The target is the N-acetyltransferase domain of [citrate [pro-3S]-lyase] ligase from Haemophilus influenzae.

Target sequence: MQFERISTEQKKLSLIQTFLHQNALKLDEQIEYFVVGYNDNEQIVVCGGLAGNIIKCVAIDESLRGSGVALQLITELVDLAYTLKRPHLFIYTKPEYATLFKSCGFYIISDANPYVVLLENSATRLQKQCS

Starting minibinder sequence: NVQIFILMFMLQKSPENMMYVAKKARRRIKEAIKEGESKKELRAVRKRIDEAISMLEKRKKSGKLSPKAADKLIKEFKEMKEMVEKAL

A model of the two together, with the target as the first chain:
């Protein structure tokens, strides 16, 4: 899958907004960058946003769930954050994505809300998980 | 802290995901060396590479990973180790 990093000043924001809306999400004005993935027809099929050190607006087309593309998207978001010198990240996401992010070294730090989970990574916690 | 990509690698189970993260780790290690990463961090990265190789050999021996997939990944990490050791 081809991934692209998109700053919020580019023409492609309308396409991203359309894809988010199809996934019951709204474009968050705090997002500085998006990572988007395209199918062979140049259509957006996955995306995630980065606002400071927070990953938001994660959406994966239903046809791609379980395909490994979700891991690829998260890897690209972590890589983007690493290049921006932001290795310590937080995620706001739907509970249904929590297992995916846990497989990428994120830990739940709040789950009292049935609609949103908050997760965090850290080198120390990730080292414990691999040990 | 560039070792995070190796730690993410060690959480993966599918060969496709393993190779994807391994290639990301290799690229970031190469760039970290070029940008003058500290010897302390490079020694930590070397330790993580050795752990990844050990994990791959265990999965190969147990049958959890095909010999062909395991050998490709081990070669990738051995090449990363050579890069790191030359920078130390």
């Amino acid at each position: 899958m081809q991934f692209e990093r998109i700053s919020t000043e580019q023409k492609k924001l309308s396409l991203i907004q359309t894809f988010l809306h199809q996934n019951a999400l709204k474009l968050d004005e705090q997002i500085e960058y998006f990572v988007v993935g395209y199918n062979d027809n140049e259509q957006i099929v996955v995306c995630g946003g980065l606002a400071g050190n927070i990953i938001k607006c994660v959406a994966i087309d239903e046809s791609l769930r379980g395909s490994g593309v979700a891991l690829q998207l998260i890897t690209e978001l972590v890589d983007l954050a690493y290049t921006l010198k932001r290795p310590h990240l937080f995620i706001y996401t739907k509970p249904e994505y929590a297992t995916l992010f846990k497989s990428c070294g994120f830990y739940i730090i709040s789950d009292a809300n049935p609609y949103v989970v908050l997760l965090e990574n850290s080198a120390t916690r990730l080292q414990k998980q691999c040990s | 802290n560039v070792q995070i990509f190796i730690l993410m690698f060690m959480l993966q189970k599918s060969p496709e995901n393993m190779m994807y993260v391994a290639k990301k780790a290799r690229r970031r290690i190469k760039e970290a060396i070029k940008e003058g990463e500290s010897k302390k961090e490079l020694r930590a990265v070397r330790k993580r590479i050795d752990e990844a190789i050990s994990m791959l050999e265990k999965r190969k021996k147990s049958g959890k990973l095909s010999p062909k997939a395991a050998d490709k990944l081990i070669k990738e990490f051995k090449e990363m180790k050579e890069m790191v050791e030359k920078a130390l």

Every structure and binding verdict here comes from computation, and none from experiment.

## Mutant 1

Problem: Suppose someone swaps I4N+F5M+I6L+K47D into the starting binder, the first parent. Is that an upgrade for predicted binding?

Solution: No, a predicted downgrade, so the parent stays. Binder Phe5, on helix 1, lies against target Val78, Asp79 and Tyr82, whereas Met5 keeps only Asp79. Binder Asn4 still meets target Leu126, but offers that hydrocarbon side chain a polar amide. Positions 6 and 47 make no lasting target contact. Poorer hydrophobic packing is a plausible cause, though no swap is isolated.

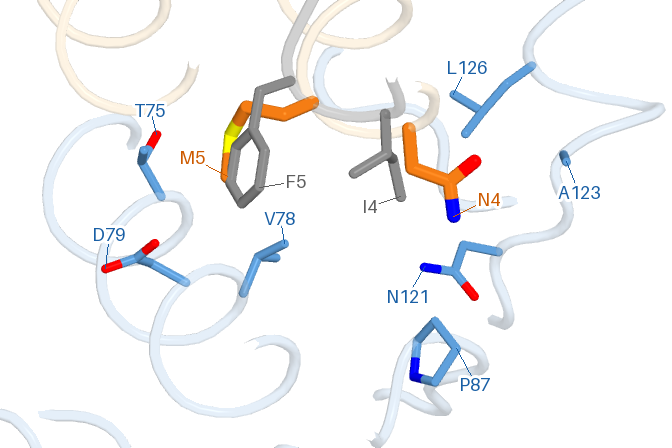
F5M and I4N near target Val78, Asp79 and Leu126, with old side chains in gray, new ones in orange and target residues in blue. The close-ups each come from a single predicted structure, whose polar contacts are dashed; the text counts only contacts that most of the models share.

## Mutant 2

Problem: Does V2S+F5R+K24S+A32I weaken or strengthen the binder's modelled grip?

Solution: It greatly weakens the modelled grip. The mutant cannot be placed reliably, so its contacts are unknown. In the parent, Val2 and Phe5 touch target Tyr82, Ala32 grazes it, and Lys24 forms salt bridges with target Glu76 and Asp79. Giving up nonpolar side chains and charge pairing together may be too much.

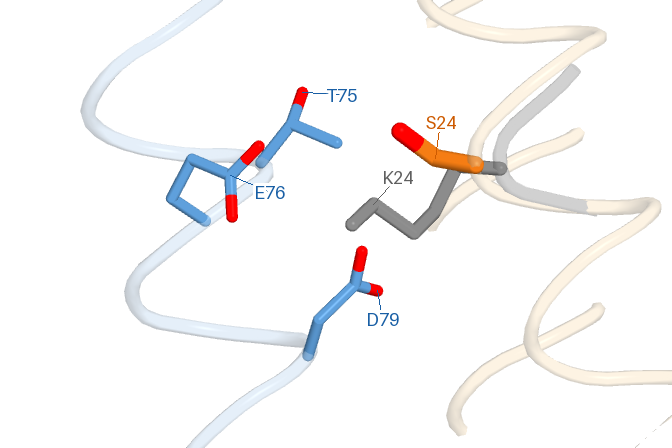
K24S beside target Thr75, Glu76 and Asp79.

## Mutant 3

Problem: Is complex formation predicted to be favoured or disfavoured by Q3A+I4N+F5M+R28H?

Solution: Disfavoured, in the model. Binder Ala3 cannot keep glutamine's hydrogen bond to target Gln127, and Met5 again loses target Val78. Binder His28 trades arginine's salt bridge with target Asp79 for a hydrogen bond. Asn4 on the binder adds a contact with target Tyr82, which seemingly does not make up for these losses.

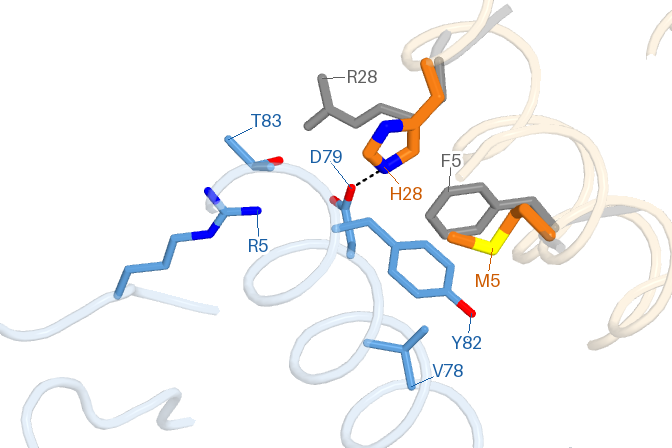
R28H and F5M with target Val78, Asp79 and Tyr82.

## Mutant 4

Problem: Predict the direction in which N1S+Q12T+R48Q+A52V shifts affinity for the target.

Solution: Downward; predicted affinity drops sharply. Binder Gln12, in the loop after helix 1, touches target Leu71 and hydrogen-bonds to the backbone of target Ser103. The shorter threonine keeps only Leu71. Binder Gln48 hydrogen-bonds to target Gln127, Ser1 stays marginal, and Val52 is off the interface. The lost backbone bond is a reasonable suspect, but the swaps cannot be separated.

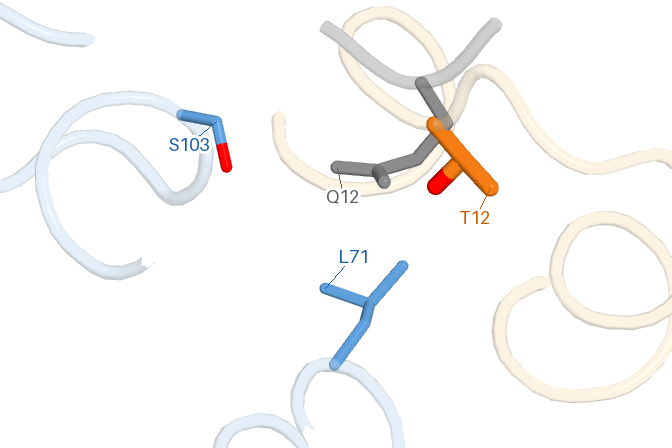
Q12T next to target Leu71 and Ser103.

## Mutant 5

Problem: Suppose the binder carries Y20F+K24V. Would predicted binding get an upgrade?

Solution: No, a computed downgrade. Both binder positions lie on helix 2 and stay in contact with the target. However, Phe20 lacks the hydroxyl that bonds to target Glu76, and Val24 cannot form lysine's salt bridges with target Glu76 and Asp79. Binder Arg27 picks up a bridge to Glu76, yet this acidic patch appears to prefer its original polar partners.

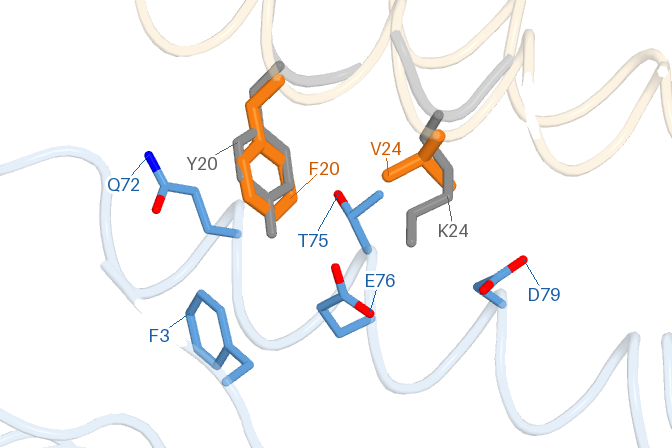
Y20F and K24V facing target Gln72, Thr75, Glu76 and Asp79.

## Mutant 6

Problem: Is the computed grip weakened or strengthened by F5Y+L7I?

Solution: The computed grip is weakened. Binder Tyr5 gains a hydrogen bond to target Asp79 but loses phenylalanine's contact with target Val78. Binder Ile7, branched closer to the backbone than leucine, keeps target Leu126 and Cys130 but loses Gln127. The new bond may be worth less than the lost fit.

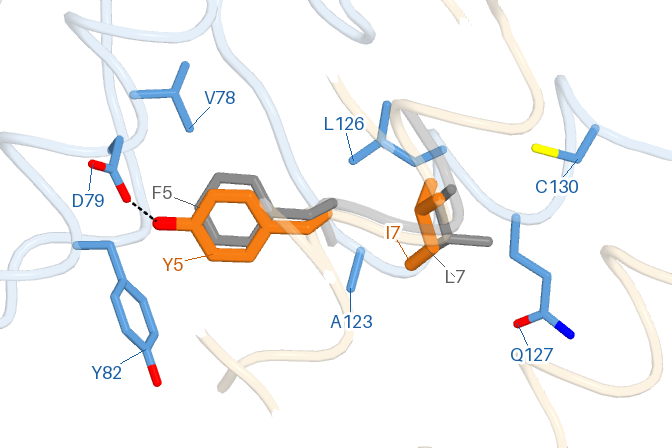
F5Y and L7I among target Val78, Asp79, Leu126 and Gln127.

## Mutant 7

Problem: Does K24Y+R28I favour or disfavour the modelled complex?

Solution: It disfavours the modelled complex. Binder Tyr24 hydrogen-bonds to target Glu76 and Ile28 rests against target Tyr82, but the salt bridges from both positions are gone. Binder Val2 and Phe5 also lose Tyr82. The result suggests that neutral side chains are poor substitutes for positive charge opposite target Glu76 and Asp79.

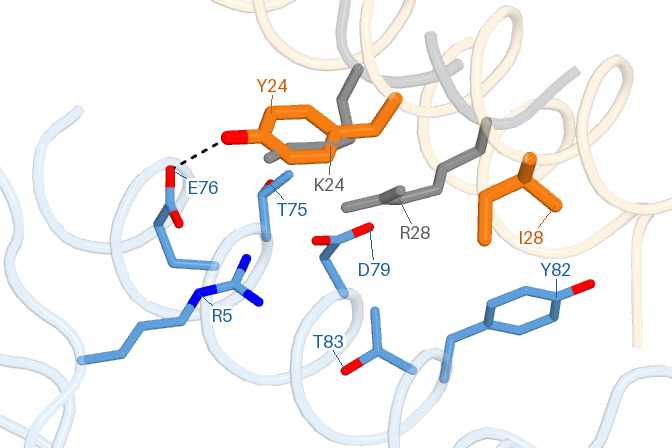
K24Y and R28I opposite target Glu76, Asp79 and Tyr82.

## Mutant 8

Problem: Predict which way Q3R+I4F moves affinity.

Solution: Upward; predicted affinity rises, and this mutant becomes the parent. Binder Ile4 touches only target Leu126, while Phe4 also reaches target Val78, Gly105, Asn121 and Ala123. Binder Arg3 gives up the hydrogen bond to target Gln127 and merely skims the surface. The ring, which seems to fill a hollow between separate stretches of the target chain, is the likelier contributor, although the two swaps arrive together.

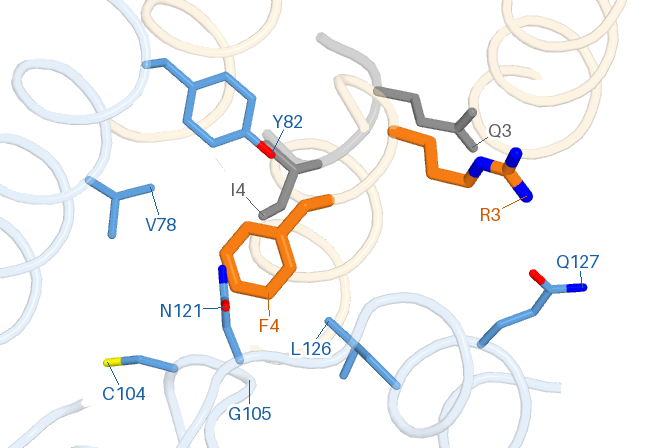
I4F and Q3R with target Val78, Gly105, Asn121, Leu126 and Gln127.

## Mutant 9

Problem: Suppose N17L+R28L goes into this parent. Is that a predicted upgrade?

Solution: No, a large predicted downgrade. Binder Leu17 touches target Gly68 and Leu71, just as asparagine does. Binder Leu28, however, hardly reaches the target, whereas Arg28 pairs with target Asp79, leans on Tyr82 and hydrogen-bonds to Thr83. The contacts point to position 28, without clearing position 17.

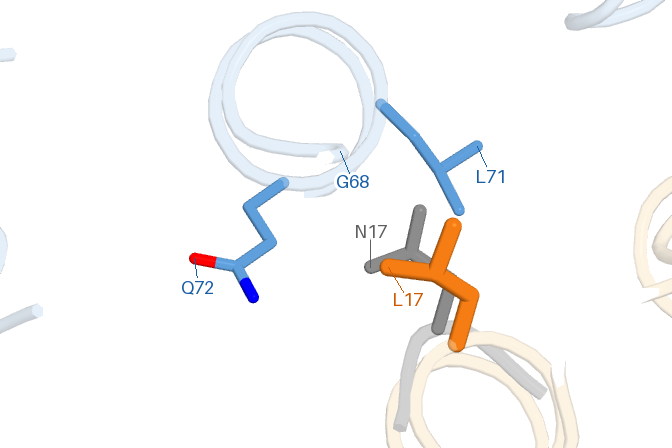
N17L near target Gly68, Leu71 and Gln72.

## Mutant 10

Problem: Would you expect F4L+F5I to weaken or strengthen the grip?

Solution: The predicted grip weakens severely, and no trustworthy arrangement of the complex emerges. The parent's Phe4 spans the hollow from target Val78 to Leu126, and its Phe5 covers target Val78 and Tyr82. Both replacements remain hydrophobic, so the size or flat shape of at least one ring probably matters.

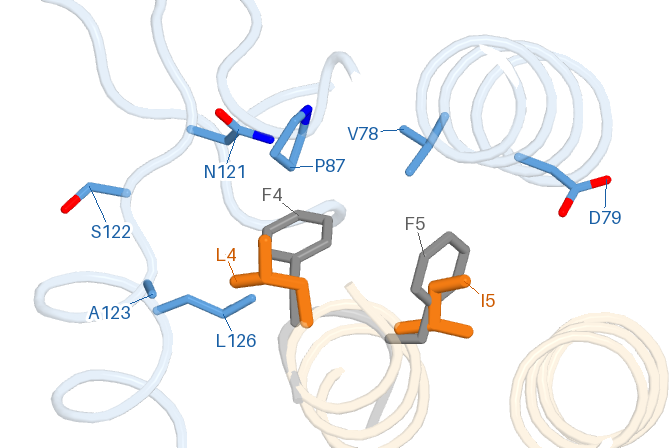
F4L and F5I with target Val78, Asn121, Ala123 and Leu126.

## Mutant 11

Problem: In the model, is complex formation favoured or disfavoured by R28H?

Solution: Formation is predicted to be disfavoured. Binder His28 still touches target Tyr82, but the salt bridge to target Asp79 becomes a hydrogen bond and the bond to target Thr83 disappears. This lone swap ties the loss to position 28. Histidine is shorter than arginine and mostly neutral, so reach and charge are the likely reasons.

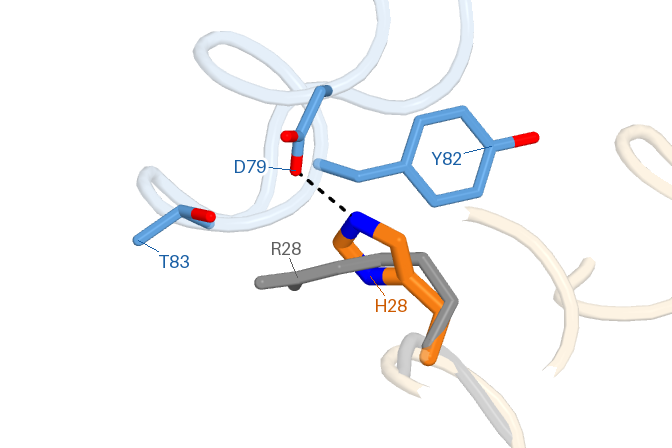
R28H beside target Asp79, Tyr82 and Thr83.

## Mutant 12

Problem: Predict the direction in which L11V shifts affinity.

Solution: Neither direction; predicted affinity is about the same, and the parent keeps Leu11. The smaller valine lets go of target Ser103 but retains target Leu126. Elsewhere, binder Phe4 gains target Ser122 and binder Phe5 regains target Asp79, so small gains and losses may cancel.

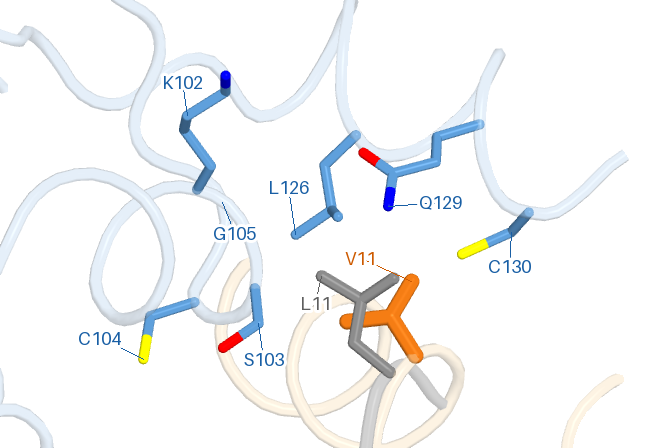
L11V near target Ser103, Leu126, Gln129 and Cys130.

## Mutant 13

Problem: Suppose someone swaps in N1E+R3N+L7I+Y20S. Would that upgrade computed binding?

Solution: No, computed binding is downgraded. The binder shifts on the target. Its Ser20 loses tyrosine's hold on target Gln72, Thr75 and Glu76, while Ile7 only brushes target Leu126. Binder Glu1 touches target Tyr82 without the former backbone hydrogen bond, and Asn3 makes no stable contact. Binder Phe4 also loses part of its hollow, perhaps because both helices have less support.

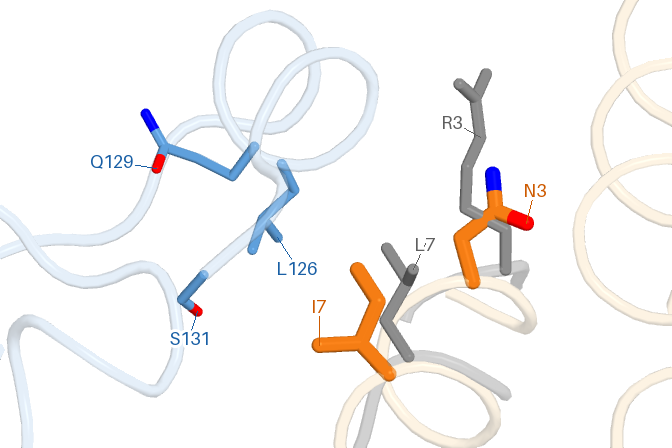
L7I and R3N near target Leu126 and Gln129, with the parent overlaid on the mutant's pose.

## Mutant 14

Problem: Does L11V+E16G+A25V+K30E weaken or strengthen the predicted grip?

Solution: It strengthens the predicted grip, and all four swaps pass into the new parent. Binder Val11 now meets target Gln129 and Cys130 as well as Leu126, while leaving Ser103. Binder Gly16, Val25 and Glu30 have no persistent target contact, but Phe5 gains target Thr75 and Asp79, and Val21 gains target Leu71. Since L11V alone changes little, the other swaps presumably contribute, perhaps by adjusting how the helices sit.

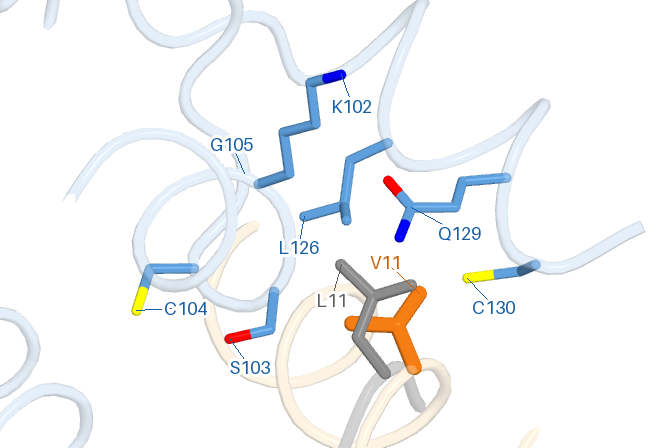
L11V with target Ser103, Leu126, Gln129 and Cys130.

## Mutant 15

Problem: Is the computed complex favoured or disfavoured by R48H?

Solution: Favoured, by computation, and this mutant becomes the parent. Binder Arg48, on helix 3, touches and hydrogen-bonds to target Gln127, whereas His48 makes no lasting contact. Other contacts go too, including the bond from binder Arg28 to target Thr83. The contacts do not explain this gain.

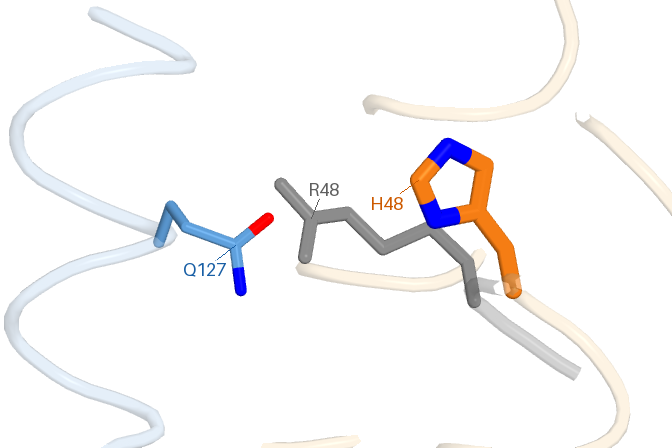
R48H and target Gln127.

## Mutant 16

Problem: Which way do you predict L7M moves affinity?

Solution: Downward; affinity is expected to drop. Binder Met7 keeps leucine's contacts with target Ala123, Leu126 and Gln127 and adds Cys130, so lost contact is not the explanation. Possibly the flexible methionine costs more to hold in place than the branched leucine.

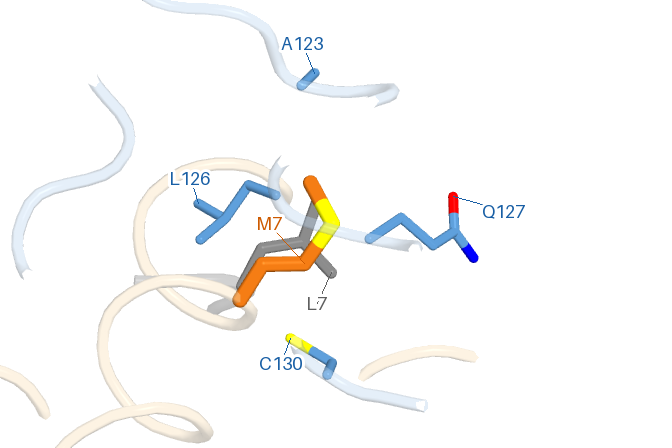
L7M against target Ala123, Leu126, Gln127 and Cys130.

## Mutant 17

Problem: Suppose the only swap is Y20N. Is it an upgrade for modelled binding?

Solution: No, a steep downgrade in modelled binding. Binder Asn20 still hydrogen-bonds to target Glu76, but lacks the ring that lies over target Gln72 and Thr75. The binder shifts, and its Phe4 and Leu7 both lose target Ala123. Together with the mutants carrying Phe20 and Ser20, this suggests that tyrosine serves through both its ring and its hydroxyl.

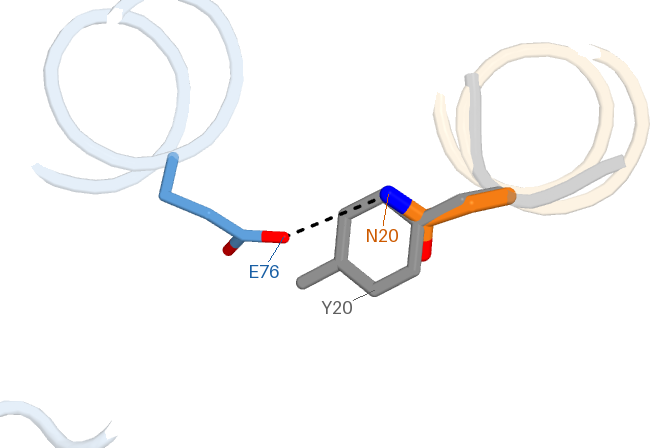
Y20N beside target Glu76, with the parent overlaid on the mutant's pose.

## Mutant 18

Problem: Will V11L weaken or strengthen the modelled grip?

Solution: It weakens the modelled grip, so Val11 stays. Binder Leu11 keeps target Leu126, Gln129 and Cys130 and regains Ser103, leaving no obvious cause among the contacts. The two residues perform about equally in mutant 12, so valine's advantage appears to depend on the swaps adopted since.

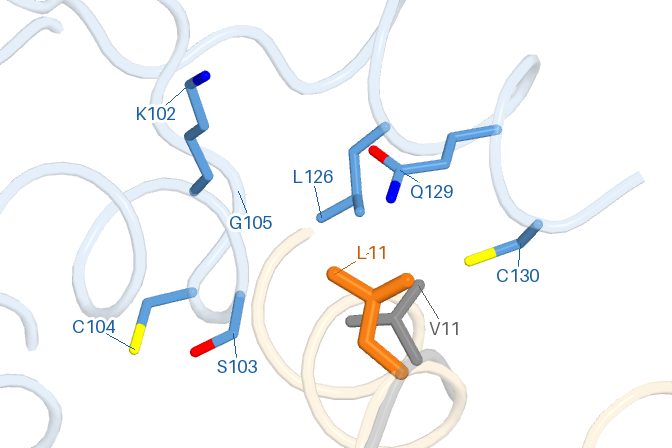
V11L among target Ser103, Leu126, Gln129 and Cys130.

## Mutant 19

Problem: Is predicted complex formation favoured or disfavoured by L7M+N17R+K24R+R28L?

Solution: Strongly disfavoured, according to the prediction. Binder Arg24 preserves the salt bridges to target Glu76 and Asp79, Arg17 adds a hydrogen bond to target Ser103, and Met7 adds target Cys130. But binder Leu28 loses the bridge to Asp79, which now has the binder's negatively charged Glu31 close by. Binder Phe5 also loses target Asp79 and Tyr82, and Tyr20 its bond to target Glu76. Poorer charge matching may compound the cost that L7M carries alone.

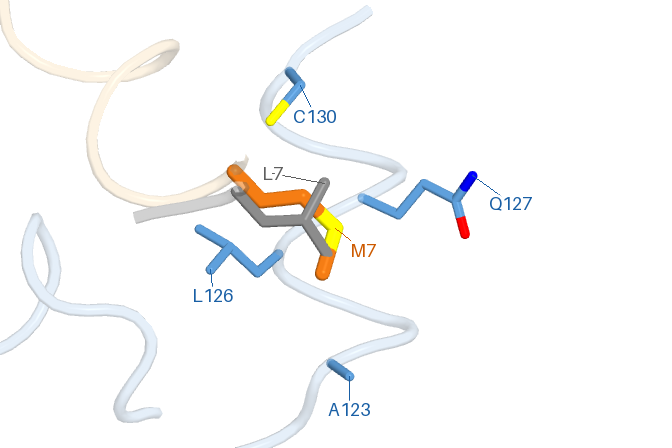
L7M with target Ala123, Leu126, Gln127 and Cys130.

## The resulting design

The best design is mutant 15, which carries Q3R+I4F+L11V+E16G+A25V+K30E+R48H. It is predicted to bind far better than the starting binder, and its interface is modelled with confidence.

Final sequence: NVRFFILMFMVQKSPGNMMYVAKKVRRRIEEAIKEGESKKELRAVRKHIDEAISMLEKRKKSGKLSPKAADKLIKEFKEMKEMVEKAL

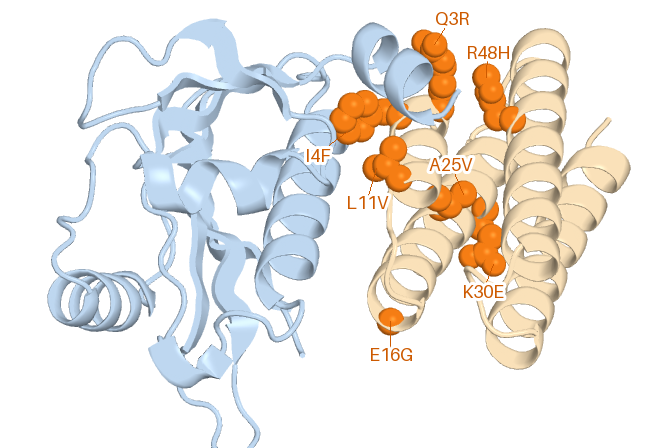
The whole final complex, with the target in pale blue, the binder in pale orange and the side chains that differ from the start as orange spheres.

## What this target wants

On binder helix 1, the predictions favour phenylalanine at both positions 4 and 5. Phe4 sits among target Val78, Tyr82, Gly105, Asn121, Ala123 and Leu126, and Phe5 covers target Val78, Asp79 and Tyr82. Branched hydrophobic side chains suit the surface around target Leu126: leucine at binder position 7 and, in the final background, valine at 11. Just past the helix, binder Gln12 has the length and the amide to bond to the backbone of target Ser103.

On helix 2, the predictions favour tyrosine at position 20, with its ring over target Gln72 and Thr75 and its hydroxyl at Glu76. They also favour long, positive side chains, binder Lys24 and Arg28, opposite the acidic patch of target Glu76 and Asp79. On helix 3, histidine does better than arginine at position 48, for no visible reason.

The predictions argue against removing the rings at binder positions 4, 5 and 20, neutralising 24 or 28, shortening 12, or putting methionine at 7. Single swaps support this advice at 7, 20 and 28, while the rest is inferred from combined swaps. An added contact or hydrogen bond does not by itself promise better predicted binding.